# Editing a helical minibinder against an RNA recognition motif

The target, an RNA recognition motif, presents a beta sheet with aromatic and aliphatic side chains on its exposed face and several lysines in the loops around it. A 73-residue, three-helix minibinder covers this surface, mainly with its first and third helices.

Target sequence: MQENNKLYVGNLPYTIDDDALANLFAGIEGVEVAEAKVIIDKFSGRSKGFGFVTVANDEMAQVAITAMNGKEVEGREIVVNIAKPMTNRDDRRPSGGGRQNYGRTYR

Starting binder: SSPEEQEELQELFNAMINALEELLELAEEGRSREEAIRRFERYLRRYRALAKSPEGRRIAENLARIYEDIIRQ

In silico complex, binder last:
């Protein structure tokens, strides 16, 4: 069975960095955070207002969604949902051709 | 909404997230983003059509804002 332990976290206040994101989720009883990363604009160094949190397993991911999705953080109602990793698409062909590895096909 | 609709919404969400990550990578490499843009916009349109709850609309608005910020660069 494929692991569903990575979470998308969106609508974050721009003040939230990697450590703050990790602490938000580590404060949830029964959740163990393995990694937290806020996506940064490479030129300005500013947060793009979203990131990802990896927890120890899929059960913890569901606990985290229940606790945090829709919660207000510094005046913003955050989004938390499962985010499937891109790793299963890495065999993309070197030349042109169809590819549709991001979920169900929509042709 | 049915279990099938919930599963489709989750699959569309994952596809949109993957497309956003791809857009960031392509921008870093200076490569064309046109195909990933078309995929994201198609998925977003489909997601909005299927997601009937206020929460679904909030998710779609959040992803659309992030998308516009990314492609504006």
């Amino acid at each position: 069975m494929q692991e569903n332990n990575k979470l998308y976290v969106g609508n974050l206040p721009y003040t939230i960095d990697d450590d703050a994101l990790a602490n938000l989720f580590a404060g949830i009883e029964g959740v163990e955070v393995a990694e937290a990363k806020v996506i940064i604009d490479k030129f300005s160094g500013r947060s793009k207002g979203f990131g990802f949190v990896t927890v120890a397993n899929d059960e913890m991911a569901q606990v985290a969604i229940t606790a945090m999705n829709g919660k207000e953080v510094e005046g913003r109602e955050i989004v938390v949902n499962i985010a499937k990793p891109m790793t299963n698409r890495d065999d993309r062909r070197p030349s042109g051709g169809g590819r549709q590895n991001y979920g169900r096909t929509y042709r | 909404s049915s279990p099938e609709e919930q599963e489709e919404l989750q699959e569309l969400f994952n596809a949109m997230i993957n497309a956003l990550e791809e857009l960031l990578e392509l921008a870093e490499e200076g490569r064309s983003r046109e195909e990933a843009i078309r995929r994201f916009e198609r998925y977003l349109r489909r997601y909005r059509a299927l997601a009937k709850s206020p929460e679904g609309r909030r998710i779609a608005e959040n992803l659309a804002r992030i998308y516009e910020d990314i492609i504006r660069q």

All structures and binding changes here are computed by a model, and none is measured. Each candidate is made from the current lead, initially the starting binder, and its edits carry forward only if it takes over.

## Candidate 1: F13M

The predicted binding outlook for F13M is strongly negative. On binder helix 1, F13 rests against target Y8 and N81. Methionine keeps N81 but trades Y8 for V79, and the binder shifts, losing hydrogen bonds to the target backbone at I82 and K84. The contact between aromatic rings may help seat this helix.

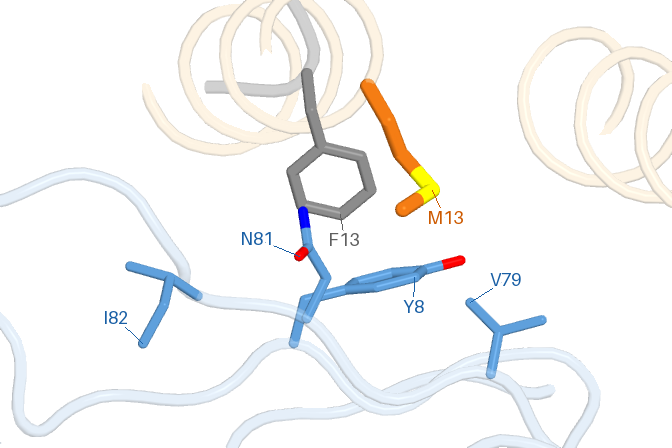
F13M near target Y8, V79 and N81, with the old side chain in gray, the new one in orange and target residues in blue. These views use one predicted model apiece and draw its polar contacts as dashes; the discussion ignores those that don't recur across predictions.

## Candidate 2: R58G/I66T

Our model estimates that R58G/I66T greatly diminishes binding. On helix 3, binder R58 forms a salt bridge with target E77 and hydrogen bonds to the backbone of E77 and I78, all of which glycine gives up. Binder I66 touches target Y8 and F50, while the smaller, polar threonine keeps only F50. Either loss could matter.

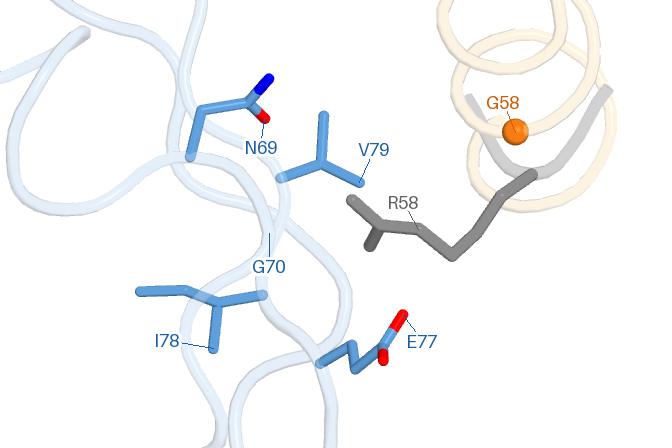
R58G beside target N69, E77 and I78.

## Candidate 3: L63N/I66F

Against the current lead, L63N/I66F loses heavily on predicted affinity. Binder L63 and I66 both lie against target Y8, and I66 also meets F50. The model cannot place the variant reliably, so its contacts are unknown. A polar amide may suit this aromatic patch poorly, or the added ring may crowd it.

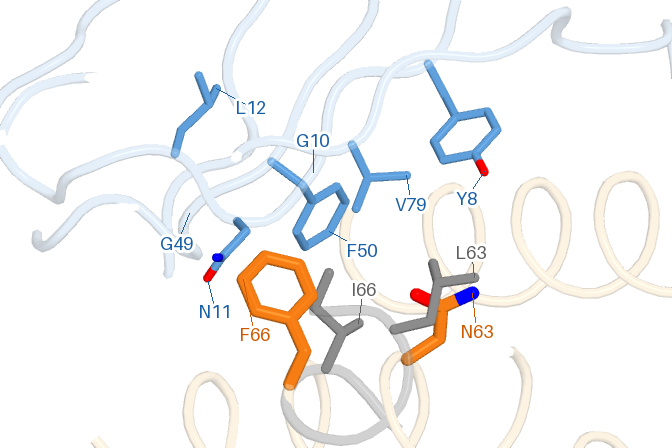
L63N/I66F with target Y8, F50 and V79.

## Candidate 4: E8D/E55L

For E8D/E55L, the computed verdict is strongly destabilizing for binding. Binder E8 hydrogen bonds to target Y106, which the shorter aspartate no longer holds. Binder E55 hydrogen bonds to target N69, which leucine only grazes. The binder also moves, and its R58 lets go of the target backbone, so the cost may extend beyond the edited sites.

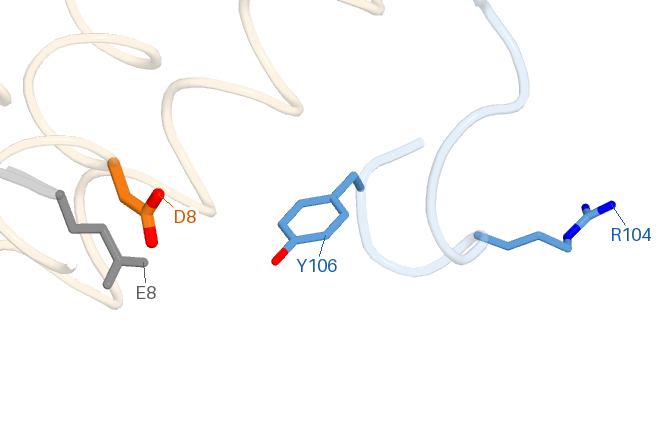
E8D near target R104 and Y106.

## Candidate 5: N18Y

The modelled binding outlook for N18Y is about neutral. Asparagine and tyrosine at this helix 1 position both lean on target M86, suggesting room for a ring but little reward. Elsewhere, binder R65 gains a hydrogen bond to target N11. The edit is not kept.

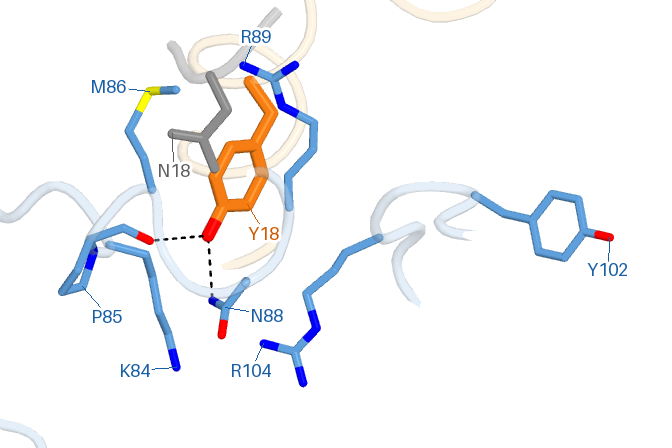
N18Y alongside target K84, P85 and M86.

## Candidate 6: F13Y

Our model estimates that F13Y sharply weakens binding. The edit adds just a hydroxyl to the binder ring that meets target Y8 and N81, yet no dependable bound arrangement emerges. Together with the methionine result, this suggests a site suited to a plain phenyl ring, perhaps without space or a partner for a polar tip.

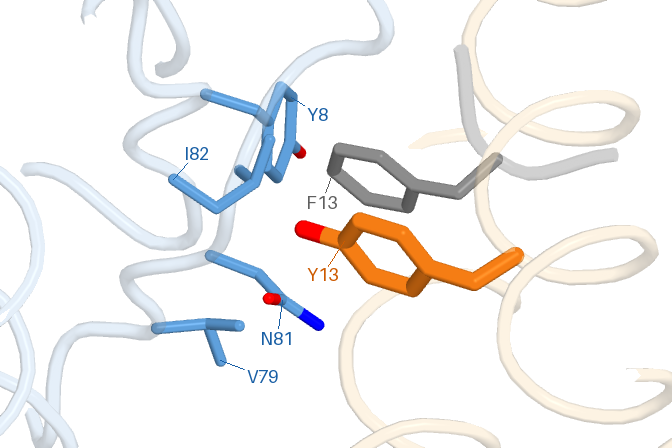
F13Y near target Y8, V79 and N81.

## Candidate 7: E35Q/N62Y

Compared with the current lead, E35Q/N62Y falls far behind on predicted affinity. Binder E35, on helix 2, has no lasting target contact, whereas N62, on helix 3, hydrogen bonds to target Y8 and fits against G10 and V79. The variant's placement is uncertain. Crowding by tyrosine is a plausible cause, though neither edit is tested alone.

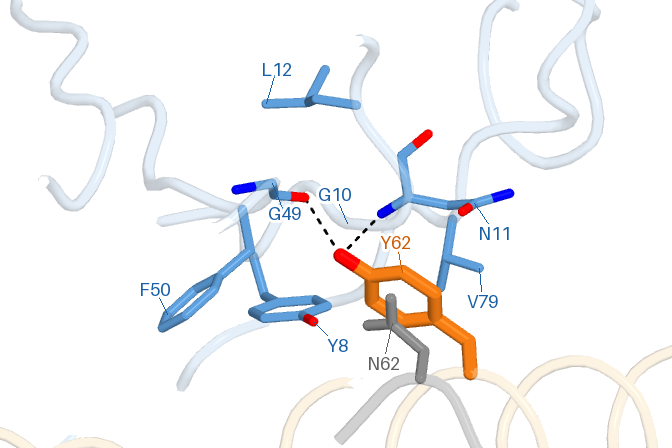
N62Y with target Y8, G10 and V79.

## Candidate 8: L12V/E22D

The verdict on L12V/E22D is a large predicted loss of binding. On helix 1, binder L12 touches target Y106, and the shorter valine loses that contact. Binder position 22 has no stable target partner with either acid. As the binder shifts, helix 3 loses contacts with target I78 and V79, which may add to the cost.

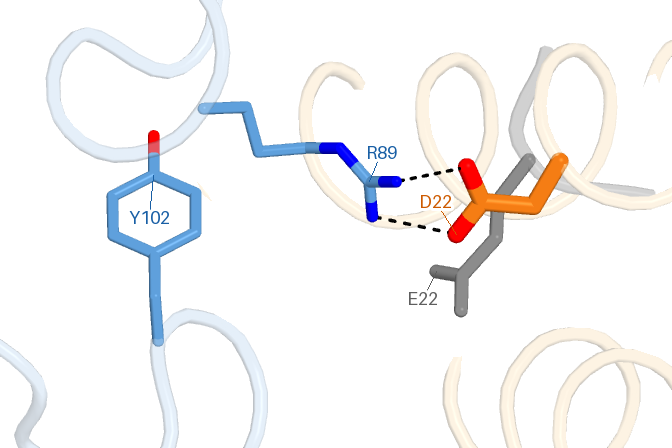
E22D near target R89 and Y102.

## Candidate 9: E11I/R42Y

For E11I/R42Y, the computed binding outlook is negative. Binder E11, on helix 1, only brushes target Y102, and binder R42, on helix 2, only brushes target Y106. Neither replacement engages the target steadily, and the binder moves. Such faint contacts do not explain the decline.

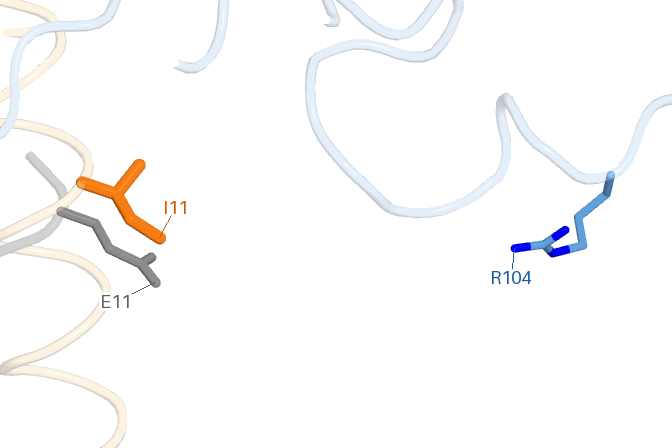
E11I beside target R104.

## Candidate 10: E21A/L24F

Our model estimates that E21A/L24F cuts binding severely. On helix 1, binder E21 forms a salt bridge with target K6 and lies against F52, while binder L24 meets target K48. Alanine removes charge and reach, and phenylalanine adds bulk a turn away. With no trustworthy placement for the variant, either could be responsible.

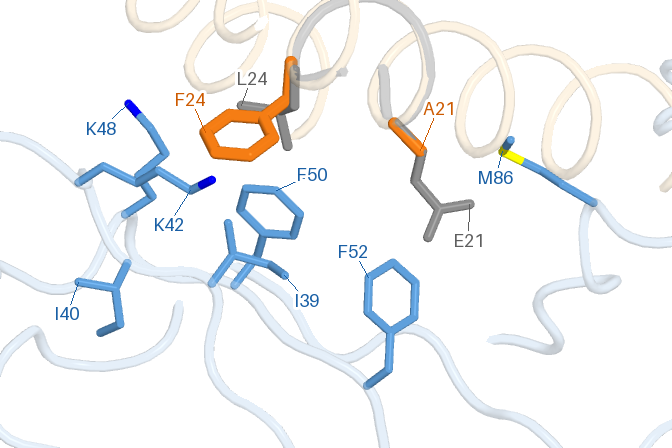
E21A/L24F laid onto the earlier design's pose, near target I39, K48, F50 and F52.

## Candidate 11: N14H/E28R

Against the current lead, N14H/E28R loses by a wide margin on expected affinity. Binder N14 hydrogen bonds to the backbone of target K84, and binder E28 pairs with the charge of target K42. Histidine may miss that backbone geometry, and arginine could repel the lysine. Both ideas remain tentative because the model finds no convincing complex.

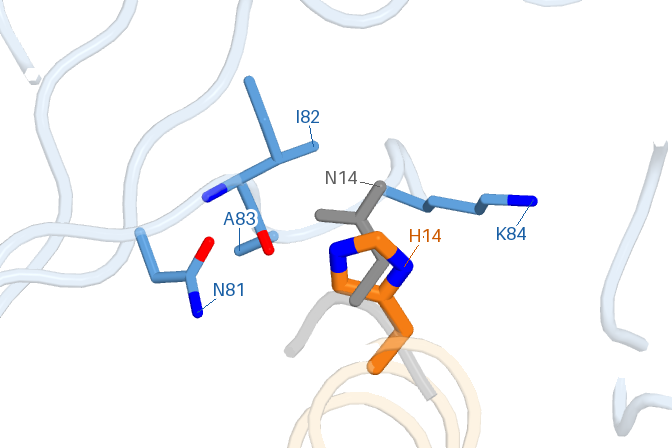
N14H next to target I82, A83 and K84.

## Candidate 12: L24V

For L24V, the computed verdict is stabilizing for binding. On helix 1, binder L24 touches target K48, while valine reaches both K48 and I39 as the binder resettles. The compact, branched side chain may let the helix fit better here. The gain comes despite lost salt bridges to target K42 and K48, and lost contact between binder I66 and target Y8. The L24V design becomes the current lead.

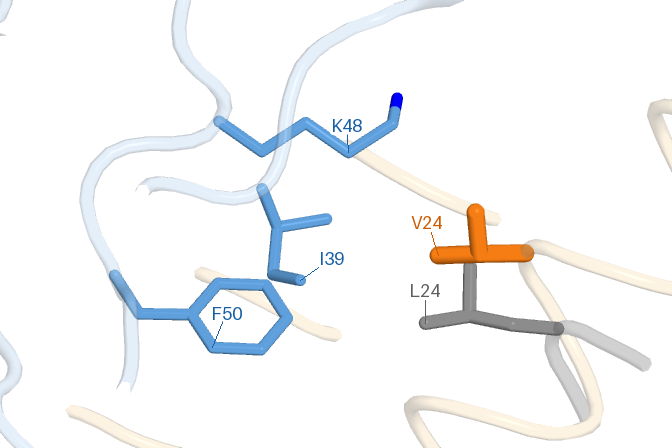
L24V with target I39, K48 and F50.

## Candidate 13: E28D/E55Y

The predicted binding outlook for E28D/E55Y is strongly negative. Binder D28 still touches target K42. Binder Y55 replaces glutamate's hydrogen bond to target N69 with packing and bonds to the backbone of target V80. Meanwhile the binder shifts: its V24 and Q73 lose target K48, and its R58 loses a hydrogen bond to target N69. Those losses may outweigh the new contacts.

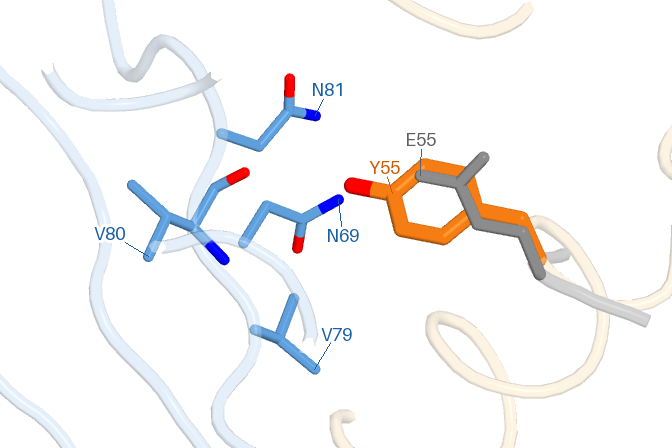
E55Y near target N69, V79 and V80.

## Candidate 14: E28I

Our model estimates that E28I greatly reduces binding. Isoleucine lies against target K42 as glutamate does, but offers no negative charge to this lysine-bearing loop. Binder D69 regains its salt bridge to target K48, while hydrogen bonds to target N69 and K48 disappear. Nonpolar contact alone seems a poor substitute at binder position 28.

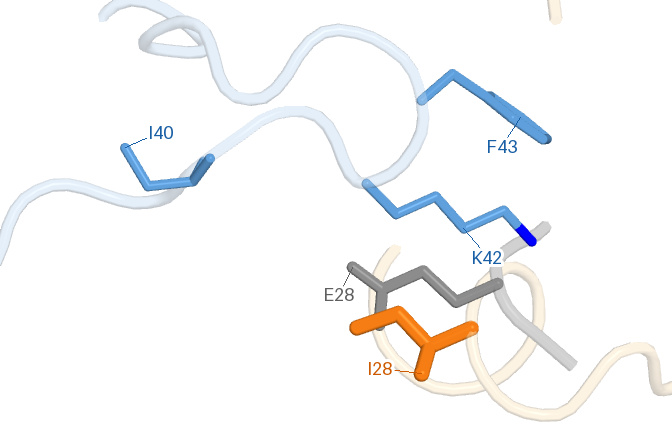
E28I beside target I40, K42 and F43.

## Candidate 15: E28D

Set against the current lead, E28D loses on predicted affinity. Aspartate preserves the charge and the contact with target K42, but the binder moves and its Q73 loses the hydrogen bond to target K48. Glutamate's length appears to matter too. The decline is milder than with E28D/E55Y, suggesting that E55Y adds its own cost in that pair.

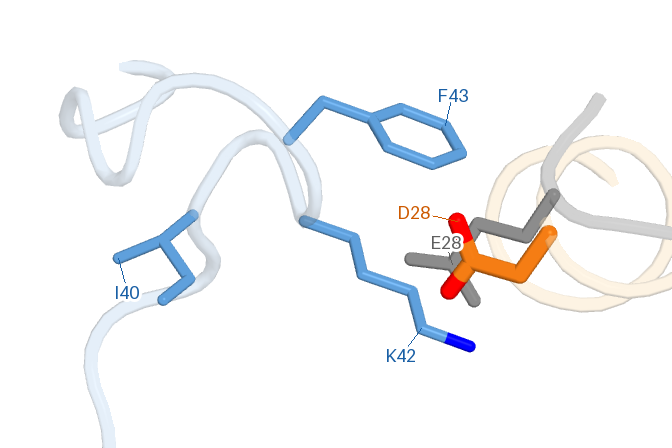
E28D beside target I40, K42 and F43.

## Candidate 16: I59L

The modelled verdict on I59L is destabilizing for binding. On helix 3, binder I59 only skims target V79, and leucine makes fuller contact. However, the binder shifts and its R58 loses hydrogen bonds to target N69 and the I78 backbone. Closer packing may come at the expense of the polar network next door.

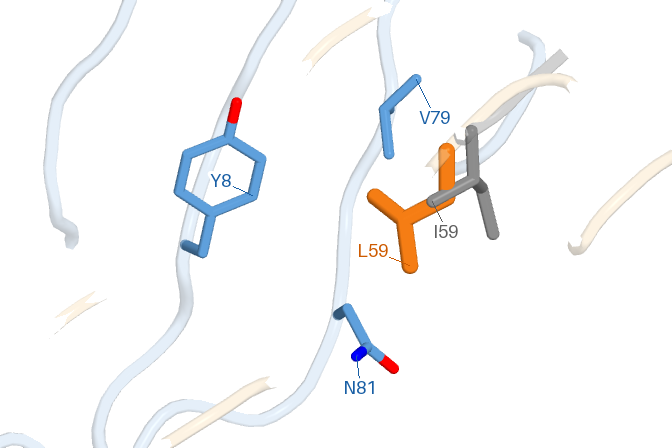
I59L with target Y8, V79 and N81.

## Candidate 17: R46Y

The expected binding outlook for R46Y is roughly neutral. Neither arginine nor tyrosine at this helix 2 position holds on to the target, which may be why the swap matters little even though the binder moves. The current lead stays.

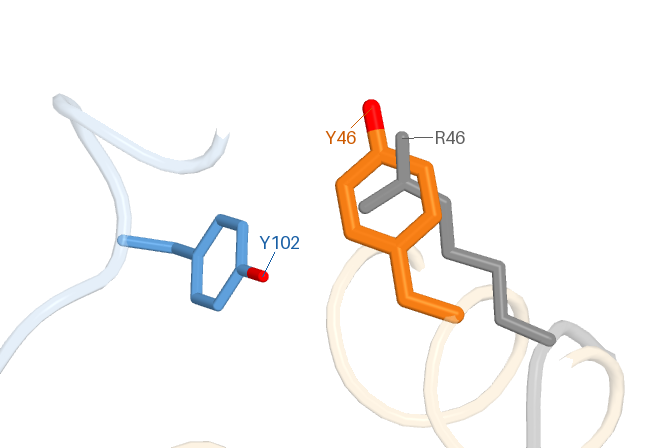
R46Y near target Y102.

## Candidate 18: E11F/R39Y

Our model estimates that E11F/R39Y leaves binding about unchanged. Binder E11 has no persistent partner in the current lead, and phenylalanine just grazes target M86. Replacing binder R39 removes a positive charge near target R93, but tyrosine gains no firm contact. These seemingly peripheral edits are not carried forward.

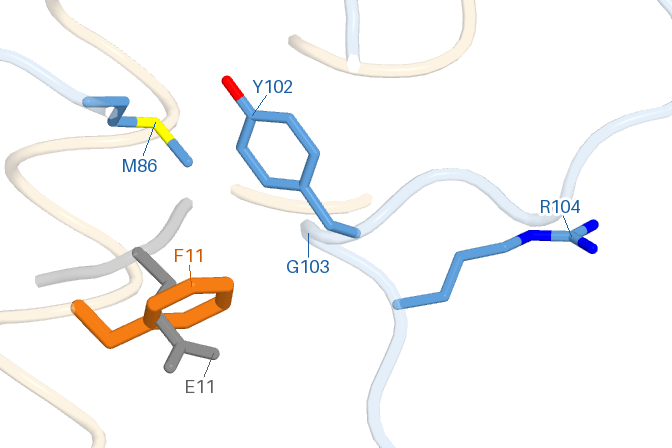
E11F near target M86, Y102 and R104.

## Candidate 19: S1P/E21L

Against the current lead, S1P/E21L wins on predicted affinity. Binder E21 touches only target F52 in that lead, whereas leucine contacts I39, F50 and F52. A nonpolar side chain plausibly suits this hydrophobic cluster better than a carboxylate, even though the binder shifts and its Q73 loses the hydrogen bond to target K48. Neither serine nor proline at the binder's N terminus engages the target, so E21L is the likelier contributor, but it is not tested alone. Both edits are kept.

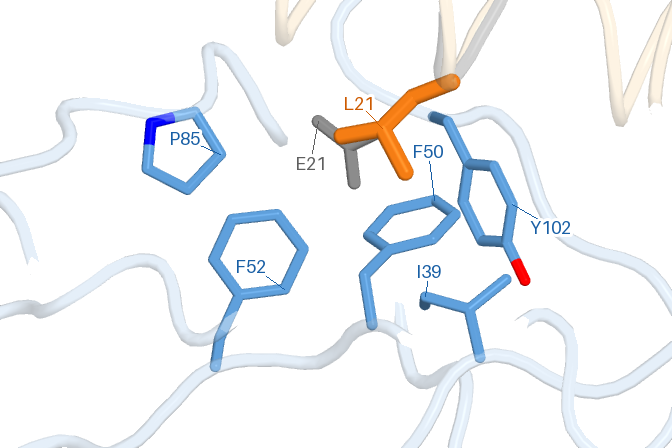
E21L with target I39, F50 and F52, the old binder laid onto the new pose.

## What this target wants from a binder

The best design overall is S1P/E21L/L24V. It has a confidently modelled interface and is predicted to bind far better than the starting binder.

Final binder: PSPEEQEELQELFNAMINALLELVELAEEGRSREEAIRRFERYLRRYRALAKSPEGRRIAENLARIYEDIIRQ

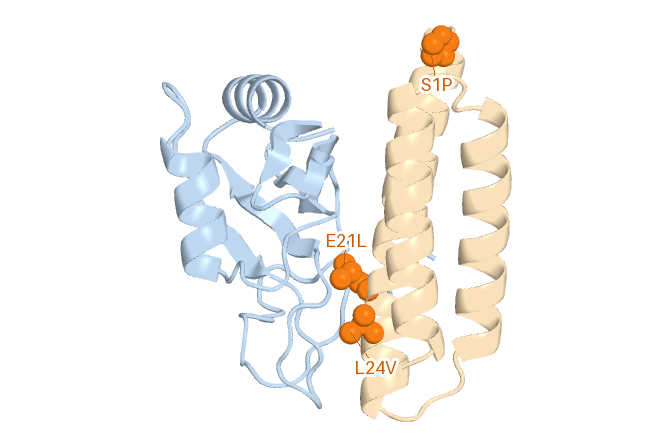
The final complex, with the target in pale blue, the binder in pale orange and the side chains changed by S1P/E21L/L24V as orange spheres.

The predictions favor well-fitted nonpolar side chains over the target's sheet. Binder F13, I17 and L63 cover target Y8, binder I66 meets target F50, and binder L21 spans target I39, F50 and F52. Phenylalanine is preferred to methionine or tyrosine at binder position 13, valine to leucine at 24, and isoleucine to leucine at 59.

Around that core, the favored design keeps polar side chains that make hydrogen bonds. Binder Q10, N14 and R58 reach the target backbone, binder N62 reaches target Y8, and binder E55 reaches target N69. None of these is edited alone, so their individual worth is uncertain. At binder position 28, beside target K42, glutamate fares better than either a shorter acid or a nonpolar replacement.

The predictions argue against adding polarity over the aromatic patch and, more tentatively, against large rings at binder positions 24, 62 and 66. Aromatic swaps at peripheral positions such as 18 and 46 bring no predicted gain. A new local contact is also worth checking against the whole interface, since it can come with a shift that breaks hydrogen bonds elsewhere.